The surface this nanobody covered on the bacterial BrnT family toxin was a patch of hydrophobic strand residues, bordered by a charged helix and nearby loops. Structures and outcomes alike were computed, so every gain or loss reflects a model's judgment of the interface rather than a measurement.

Target sequence: MWVDDLIWMPDIVEKLAAVHEVTQDEVEEVFRNRPRFRFIESGNIQGEDVYSAEGRTDVGRYLAVFFILKSTCQALIISARKMTGRERKRYGRK

Starting nanobody, numbered sequentially along the chain: QVQLVESGGSLVQPGGSLRLSCAASGRTSSIYAMGWFRQAPGKEREFVAAISWSDGSTNYADSAKGRFTLSRDNTKNTVYLQMNSLKPDDTAVYYCAAGLYPLIFASEDLVDYWGQGTQVTVSS

Here is the predicted structure of the unmutated complex.
């Protein structure tokens, strides 16, 4: 999978900060730090499925980031949170 | 913020029917989809059904198809889950769910707000 850039909706930036305590910068860091990608579910539009990026911020925070991969190779960010214990175990086995 | 309040959970005999309701309040204009998940004792929470707020399109889990019908009342920001032909395997806490992005979710990872849950028990 190839992600060229991230697309941000203002309402999603607000949600991440208020609900999940995750910043836009932390998500950008995850994508730069060689994340592990996983398929999550099919989207409403063919070719716009939902994926996760599991990775670490620069200071080592473990995040799961959820996004739609657009046909332009841009990731439309829809959610993010800390990894669960199960996800961290899976991520550590890379 | 969005608050979700479920109602309608009850004890019912196999083959019976129930109608669950979920009312959304707060900043409801940002809701794109609402739906239901359920969690049986000792199991992971699983998707049941979801409906789009914009066009009414629906997504159902295989276990719900043909027996459960999800509908909405946009004037009250409320969704209803009509459950027919109930089986003991349908026993669970049913959670209302809401999402704020342009997609009808099927994974709980895509849910932004949860209700407190309502108990459904199917037992003879």
């Amino acid at each position: 999978m190839w992600v060229d850039d991230l697309i941000w909706m203002p309402d999603i930036v607000e949600k991440l900060a208020a609900v999940h305590e995750v910043t836009q910068d932390e998500v950008e860091e995850v994508f730069r730090n060689r994340p592990r990608f996983r398929f999550i579910e099919s989207g409403n539009i063919q070719g716009e499925d939902v994926y996760s990026a599991e990775g670490r911020t620069d200071v080592g925070r473990y995040l799961a980031v959820f996004f739609i991969l657009k046909s332009t190779c841009q990731a439309l960010i829809i959610s993010a949170r800390k990894m669960t214990g199960r996800e961290r175990k899976r991520y550590g086995r890379k | 913020q969005v608050q979700l309040v479920e109602s309608g959970g009850s004890l019912v005999q196999p083959g019976g029917s129930l109608r669950l309701s979920c009312a959304a309040s707060g900043r409801t204009s940002s809701i794109y989809a609402m739906g239901w998940f359920r969690q049986a004792p000792g199991k992971e929470r699983e998707f049941v059904a979801a409906i789009s707020w914009s066009d009414g399109s629906t997504n159902y889990a295989d276990s719900a198809k043909g027996r459960f019908t999800l509908s909405r009342d946009n004037t009250k920001n409320t969704v209803y889950l009509q459950m027919n032909s109930l089986k003991p395997d349908d026993t669970a806490v049913y959670y209302c769910a809401a999402g704020l992005y342009p997609l009808i979710f099927a994974s709980e990872d895509l849910v932004d707000y949860w209700g407190q849950g309502t108990q459904v028990t199917v037992s003879s």

At the start, CDR3 made most of the contacts, with Leu103 on the target's Val50 and Leu110 on its Glu41, Val50 and Phe66. Each step edited the current lead, the best design up to that point.

The first step, Tyr101 to Lys in CDR3, gave a predicted loss. Tyrosine had rested against the target's Ile78, while the lysine variant had no reliable pose. A charged side chain probably suited this greasy spot poorly.

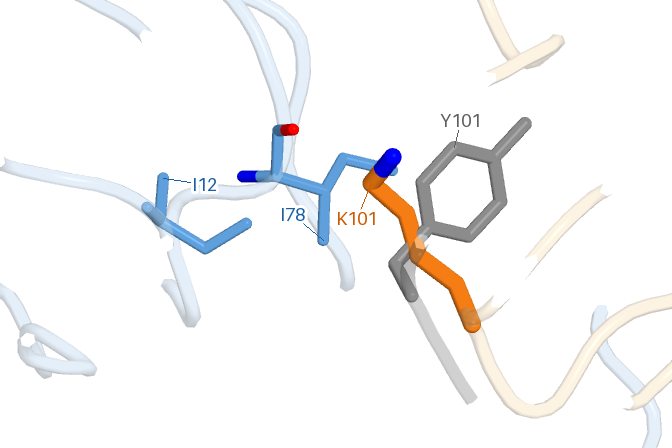
Tyr101 to Lys near the target's Ile12 and Ile78, with the old side chain gray, the new one orange and target residues blue. The close-ups each come from a single predicted structure, whose polar contacts are dashed; the text follows the consensus of the predictions, so the two can differ.

Tyr101 to Phe with Pro102 to Asp, both in CDR3, was predicted to bind better and became the current lead. Where tyrosine had packed against Ile78 alone, phenylalanine also reached the target's Met9, Ile12, Ile68 and Leu76. Residue 102 only grazed the target's Asn44 either way. Dropping the hydroxyl plausibly let the ring settle among nonpolar side chains, though the edits were not separated.

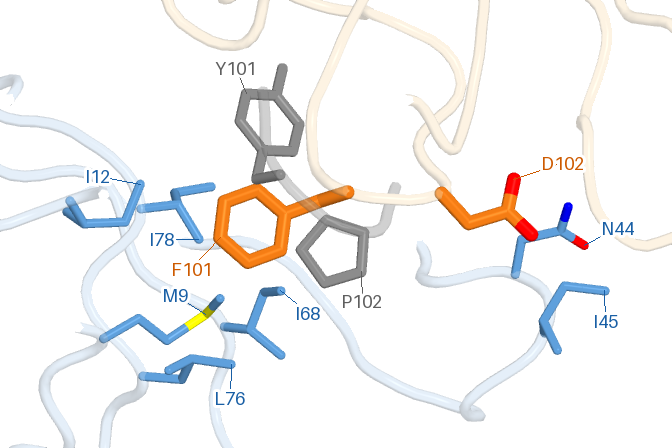
Tyr101 to Phe and Pro102 to Asp, with target residues including Met9, Ile12, Asn44 and Ile78.

Ser54 to Asp in CDR2 with Leu110 to Trp in CDR3 brought a large predicted loss. Ser54 had made no consistent contact, whereas Leu110 had lain against the target's Glu41, Val50, Phe66 and Ile78. The variant could not be placed confidently, perhaps because tryptophan was too bulky.

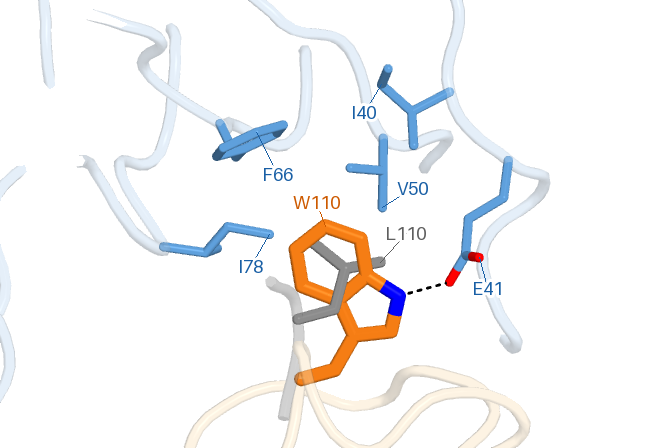
Leu110 to Trp beside the target's Glu41, Val50, Phe66 and Ile78.

Phe101 to Leu with Asp112 to Glu, also in CDR3, was predicted to bind far worse. The edits altered both the ring in the hydrophobic cluster and a salt bridge partner of the target's Lys15. No dependable pose emerged, and either could have been responsible.

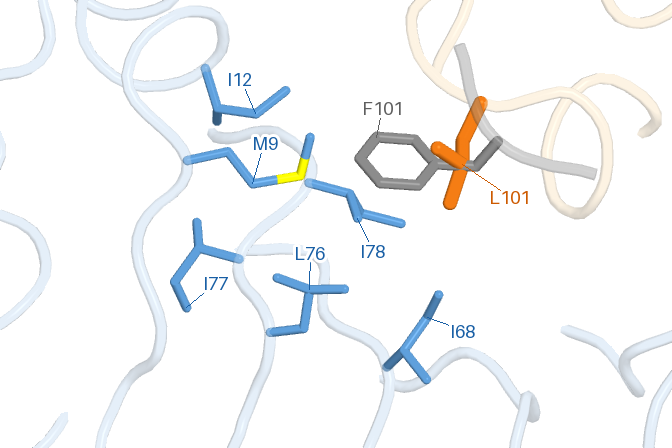
Phe101 to Leu among the target's Met9, Ile12, Ile68, Leu76 and Ile78.

Ser52 to Thr in CDR2 with Asp112 to Ser produced a large predicted gain, and both were carried forward. Residue 52 still just brushed the target's Asn44. Ser112 gave up the salt bridge and sat lightly near the target's Ile12 and Lys15, while the binder's Leu103 gained packing on Ile68. A small neutral residue may have let the loop seat better, but this pair could not establish that.

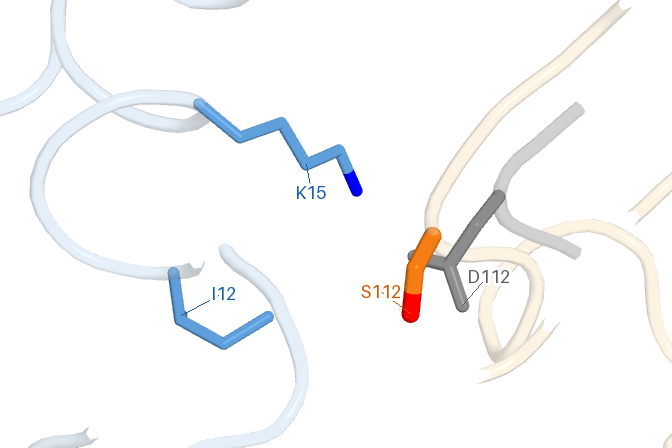
Asp112 to Ser beside the target's Ile12 and Lys15.

For Val111 to Gln with Ser112 to Trp in CDR3, the predicted loss was large. Val111 had made a backbone hydrogen bond to the target's Lys15, and the variant had no trustworthy pose. Two larger side chains may have crowded the helix.

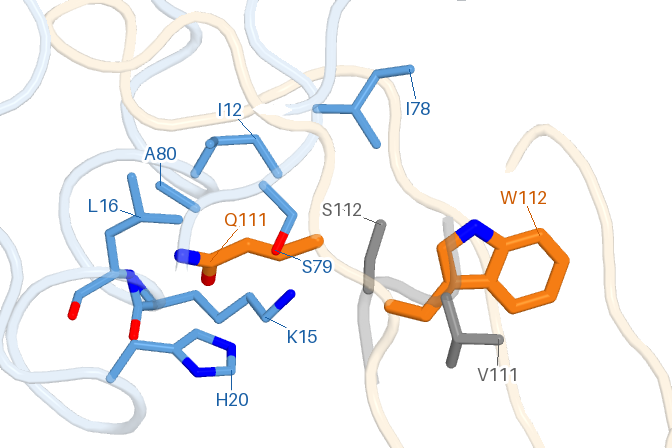
Val111 to Gln and Ser112 to Trp, laid onto the earlier design's pose near the target's Ile12, Lys15 and Ile78.

Leu100 to Tyr with Phe101 to Tyr in CDR3 was predicted to bind much worse. Residue 100 traded packing on the target's Met9 for contact with Asp11 and Ile12, including a hydrogen bond to Asp11. Tyr101 hydrogen bonded to the target's Ile77 backbone but left Met9 and Ile12. The pose shifted, and Leu103 came off the target's Ile68. The new polar bonds apparently did not repay the lost packing.

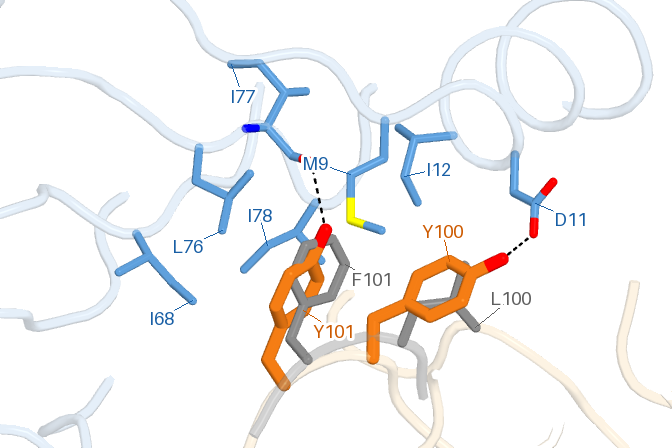
Leu100 to Tyr and Phe101 to Tyr, with the target's Met9, Asp11, Ile12 and Ile77.

Phe101 to Gly alone gave a predicted loss. Of the ring's hydrophobic contacts, only a faint touch on the target's Ile68 remained. The nanobody shifted, with Ser54 and Asp55 hydrogen bonding to the target's Asn44 and Leu100 reaching Ile78, which may have cushioned the loss. Meanwhile, its Gln1 and Arg27 lost polar links to the helix.

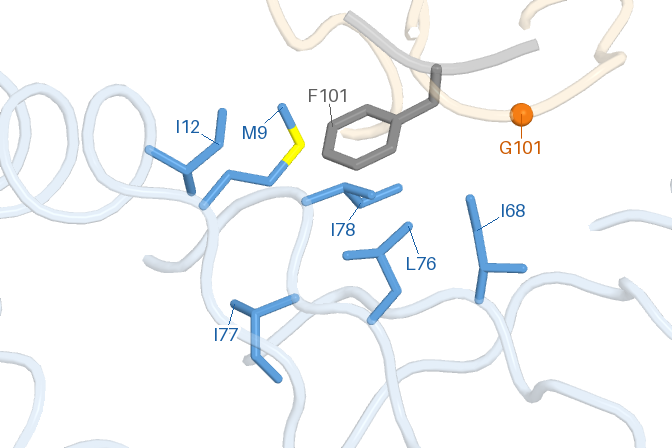
Phe101 to Gly amid the target's Met9, Ile12, Ile68, Leu76 and Ile78.

Tyr32 to Lys in CDR1 yielded a predicted gain and joined the current lead. Neither side chain touched the target consistently, so the contacts did not explain it.

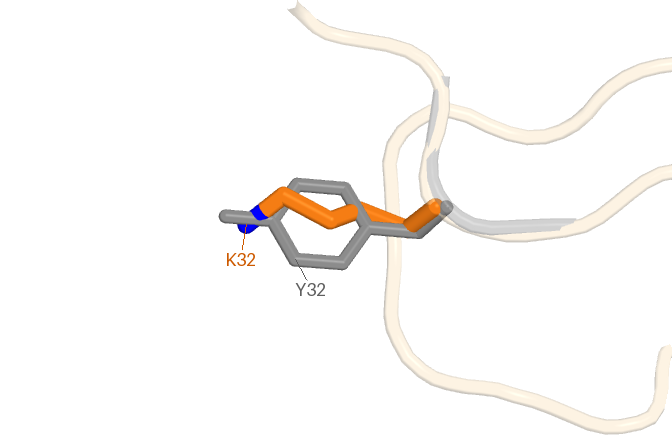
Tyr32 to Lys, with no target residue close enough to draw.

A large predicted loss followed Ala106 to Asn with Ser112 to Glu in CDR3. Asn106 turned a glancing contact with the target's Glu41 into packing and a backbone hydrogen bond, and Glu112 formed a salt bridge with Lys15. However, the binder's Leu100 left Met9 and Ile12, and its Gln1 lost a hydrogen bond to Glu14. Those contacts may have mattered more than the added ones.

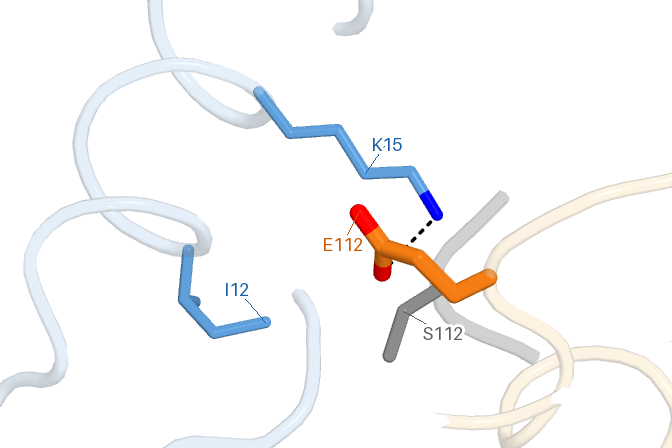
Ser112 to Glu beside the target's Ile12 and Lys15.

Asp109 to Glu in CDR3 was predicted to bind worse. Both acids packed on the target's Phe66 and paired with Arg81, but Leu100 lost contact with Ile12. The extra methylene may have nudged the loop out of position.

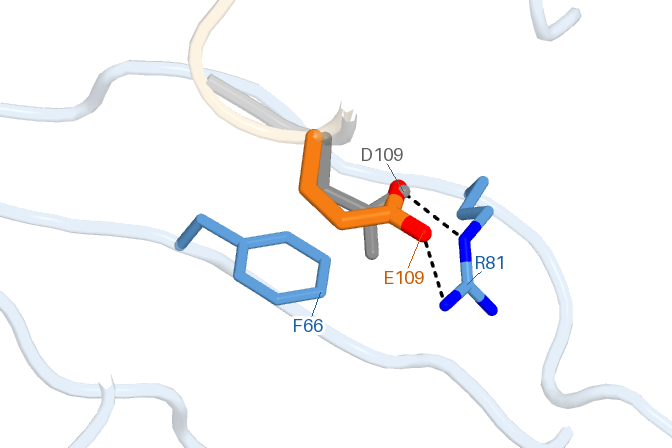
Asp109 to Glu with the target's Phe66 and Arg81.

Ser30 to Ala in CDR1 with Phe101 to Met caused a large predicted loss. Alanine could not keep serine's hydrogen bond to the target's Asp11, and methionine held most of the cluster but missed Ile68. The binder's Asp102 also stopped packing on Asn44. Either edit could have contributed.

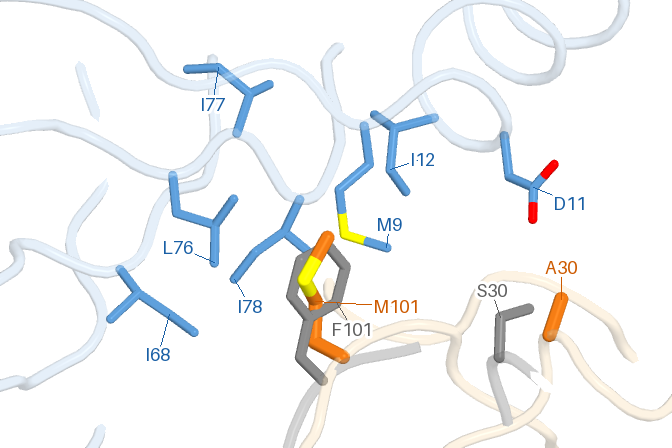
Ser30 to Ala and Phe101 to Met, with the target's Asp11, Ile68 and neighboring residues.

Phe101 to Tyr with Asp109 to Trp was predicted to bind far worse. Tyrosine again bonded to the target's Ile77 backbone and lost Ile12, as did Leu100. Trp109 lay against the target's Phe66 and Arg81 but could not form aspartate's salt bridge, so both packing and charge pairing probably suffered.

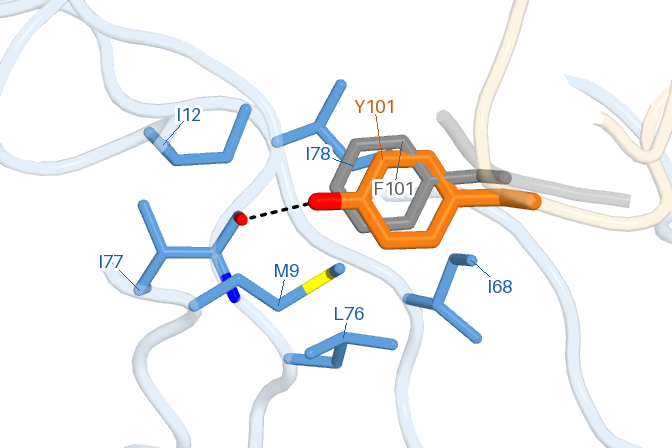
Phe101 to Tyr among the target's Met9, Ile12, Ile68, Leu76, Ile77 and Ile78.

Arg27 to Met in CDR1 with Leu110 to Phe led to a predicted loss. Arginine's salt bridges to the target's Asp11 and Glu14 vanished, although the binder's Tyr113 picked up Asp11. Phe110 kept Glu41 and Val50 but lost Phe66 and Ile78, suggesting a poorer fit than leucine, though the cost of each edit was unresolved.

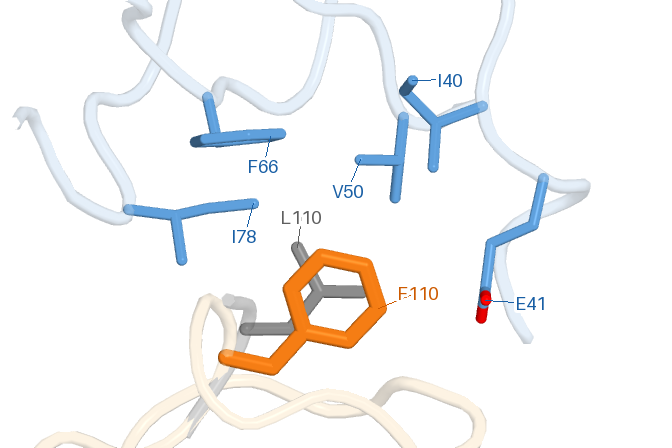
Leu110 to Phe with the target's Glu41, Val50, Phe66 and Ile78.

Ser112 to Asp alone resulted in a large predicted loss. The salt bridge to the target's Lys15 returned, but, as in the variant with Glu112 and Asn106, Leu100 left Met9 and Ile12 and Gln1 lost Glu14. This reversal isolated the value of serine over aspartate, and suggested that the ion pair came at the expense of better contacts nearby.

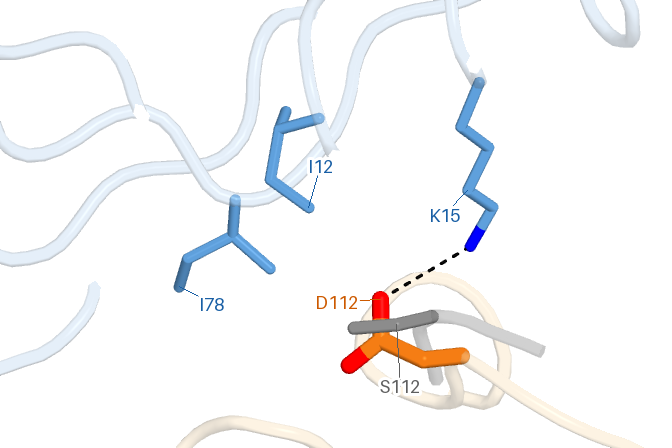
Ser112 to Asp near the target's Ile12, Lys15 and Ile78.

Phe101 to Met by itself was predicted to bind much worse. Methionine retained the target's Met9, Ile68, Leu76 and Ile78 but missed Ile12. Hydrophobicity alone seemed insufficient, and a flat, rigid ring probably filled the site better than a flexible chain.

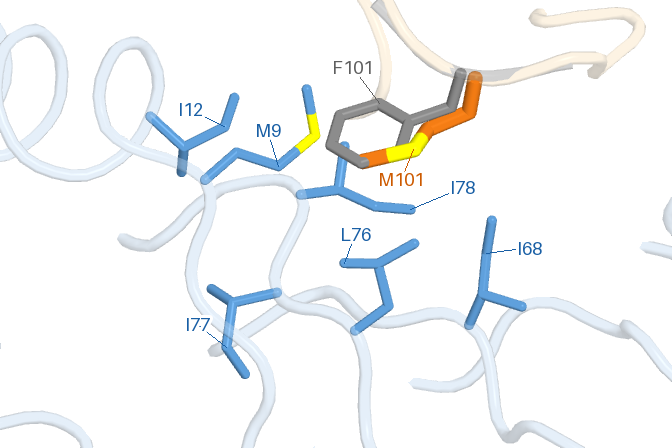
Phe101 to Met among the target's Met9, Ile12, Ile68, Leu76 and Ile78.

Phe101 to Trp with Leu110 to Tyr gave a large predicted loss. Both original residues had packed on the target's Ile78 and its neighbors, and enlarging them together left no credible pose, possibly through crowding.

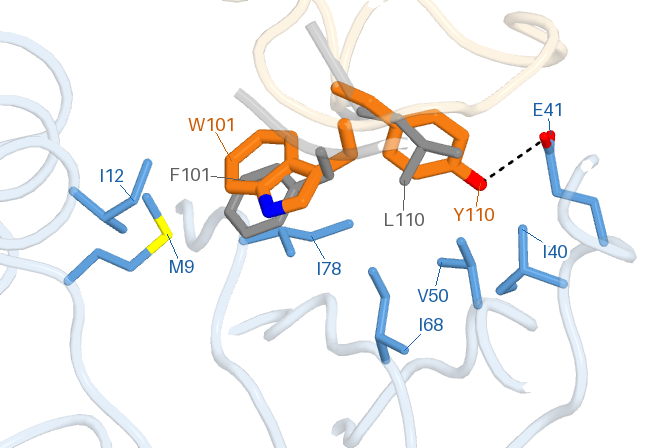
Phe101 to Trp and Leu110 to Tyr, with target residues including Ile12, Val50, Ile68 and Ile78.

The best design overall carried Tyr32 to Lys, Ser52 to Thr, Tyr101 to Phe, Pro102 to Asp and Asp112 to Ser. It had a confidently modelled interface and was predicted to bind far better than the start.

Its sequence: QVQLVESGGSLVQPGGSLRLSCAASGRTSSIKAMGWFRQAPGKEREFVAAITWSDGSTNYADSAKGRFTLSRDNTKNTVYLQMNSLKPDDTAVYYCAAGLFDLIFASEDLVSYWGQGTQVTVSS

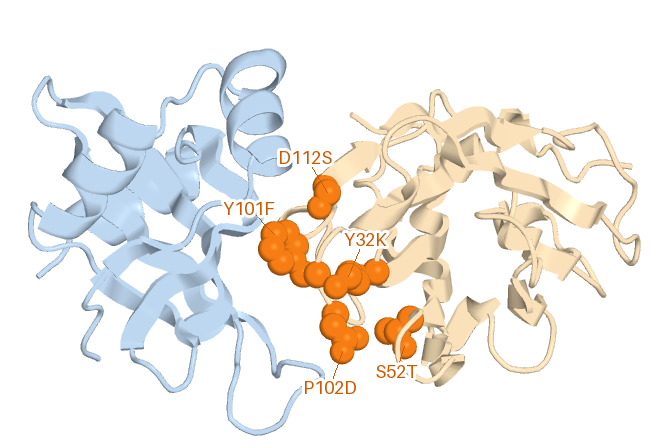
The final complex, with the target pale blue, the binder pale orange and side chains that differ from the start as orange spheres.

For this target, the predictions favored a hydrophobic interface carried by CDR3. Phe101 fitted the target's Met9, Ile12, Ile68, Leu76 and Ile78, supported by Leu100 on Met9 and Ile12, Leu103 on Val50 and Ile68, and Leu110 on Val50, Phe66 and Ile78. At the rim, the favored design paired the short acid Asp109 with the target's Arg81, Arg27 with Asp11 and Glu14, and Ser30 with Asp11. Small, neutral serine was preferred at binder position 112, and lysine at 32 for unexplained reasons.

The predictions argued against an acid at 112 despite the nearby Lys15, against a longer acid at 109, and against giving up phenylalanine at 101. Aromatics at 100 and 110 also appeared only in variants predicted to bind worse, though always alongside another edit. Added hydrogen bonds or salt bridges generally did not pay when hydrophobic packing was lost with them.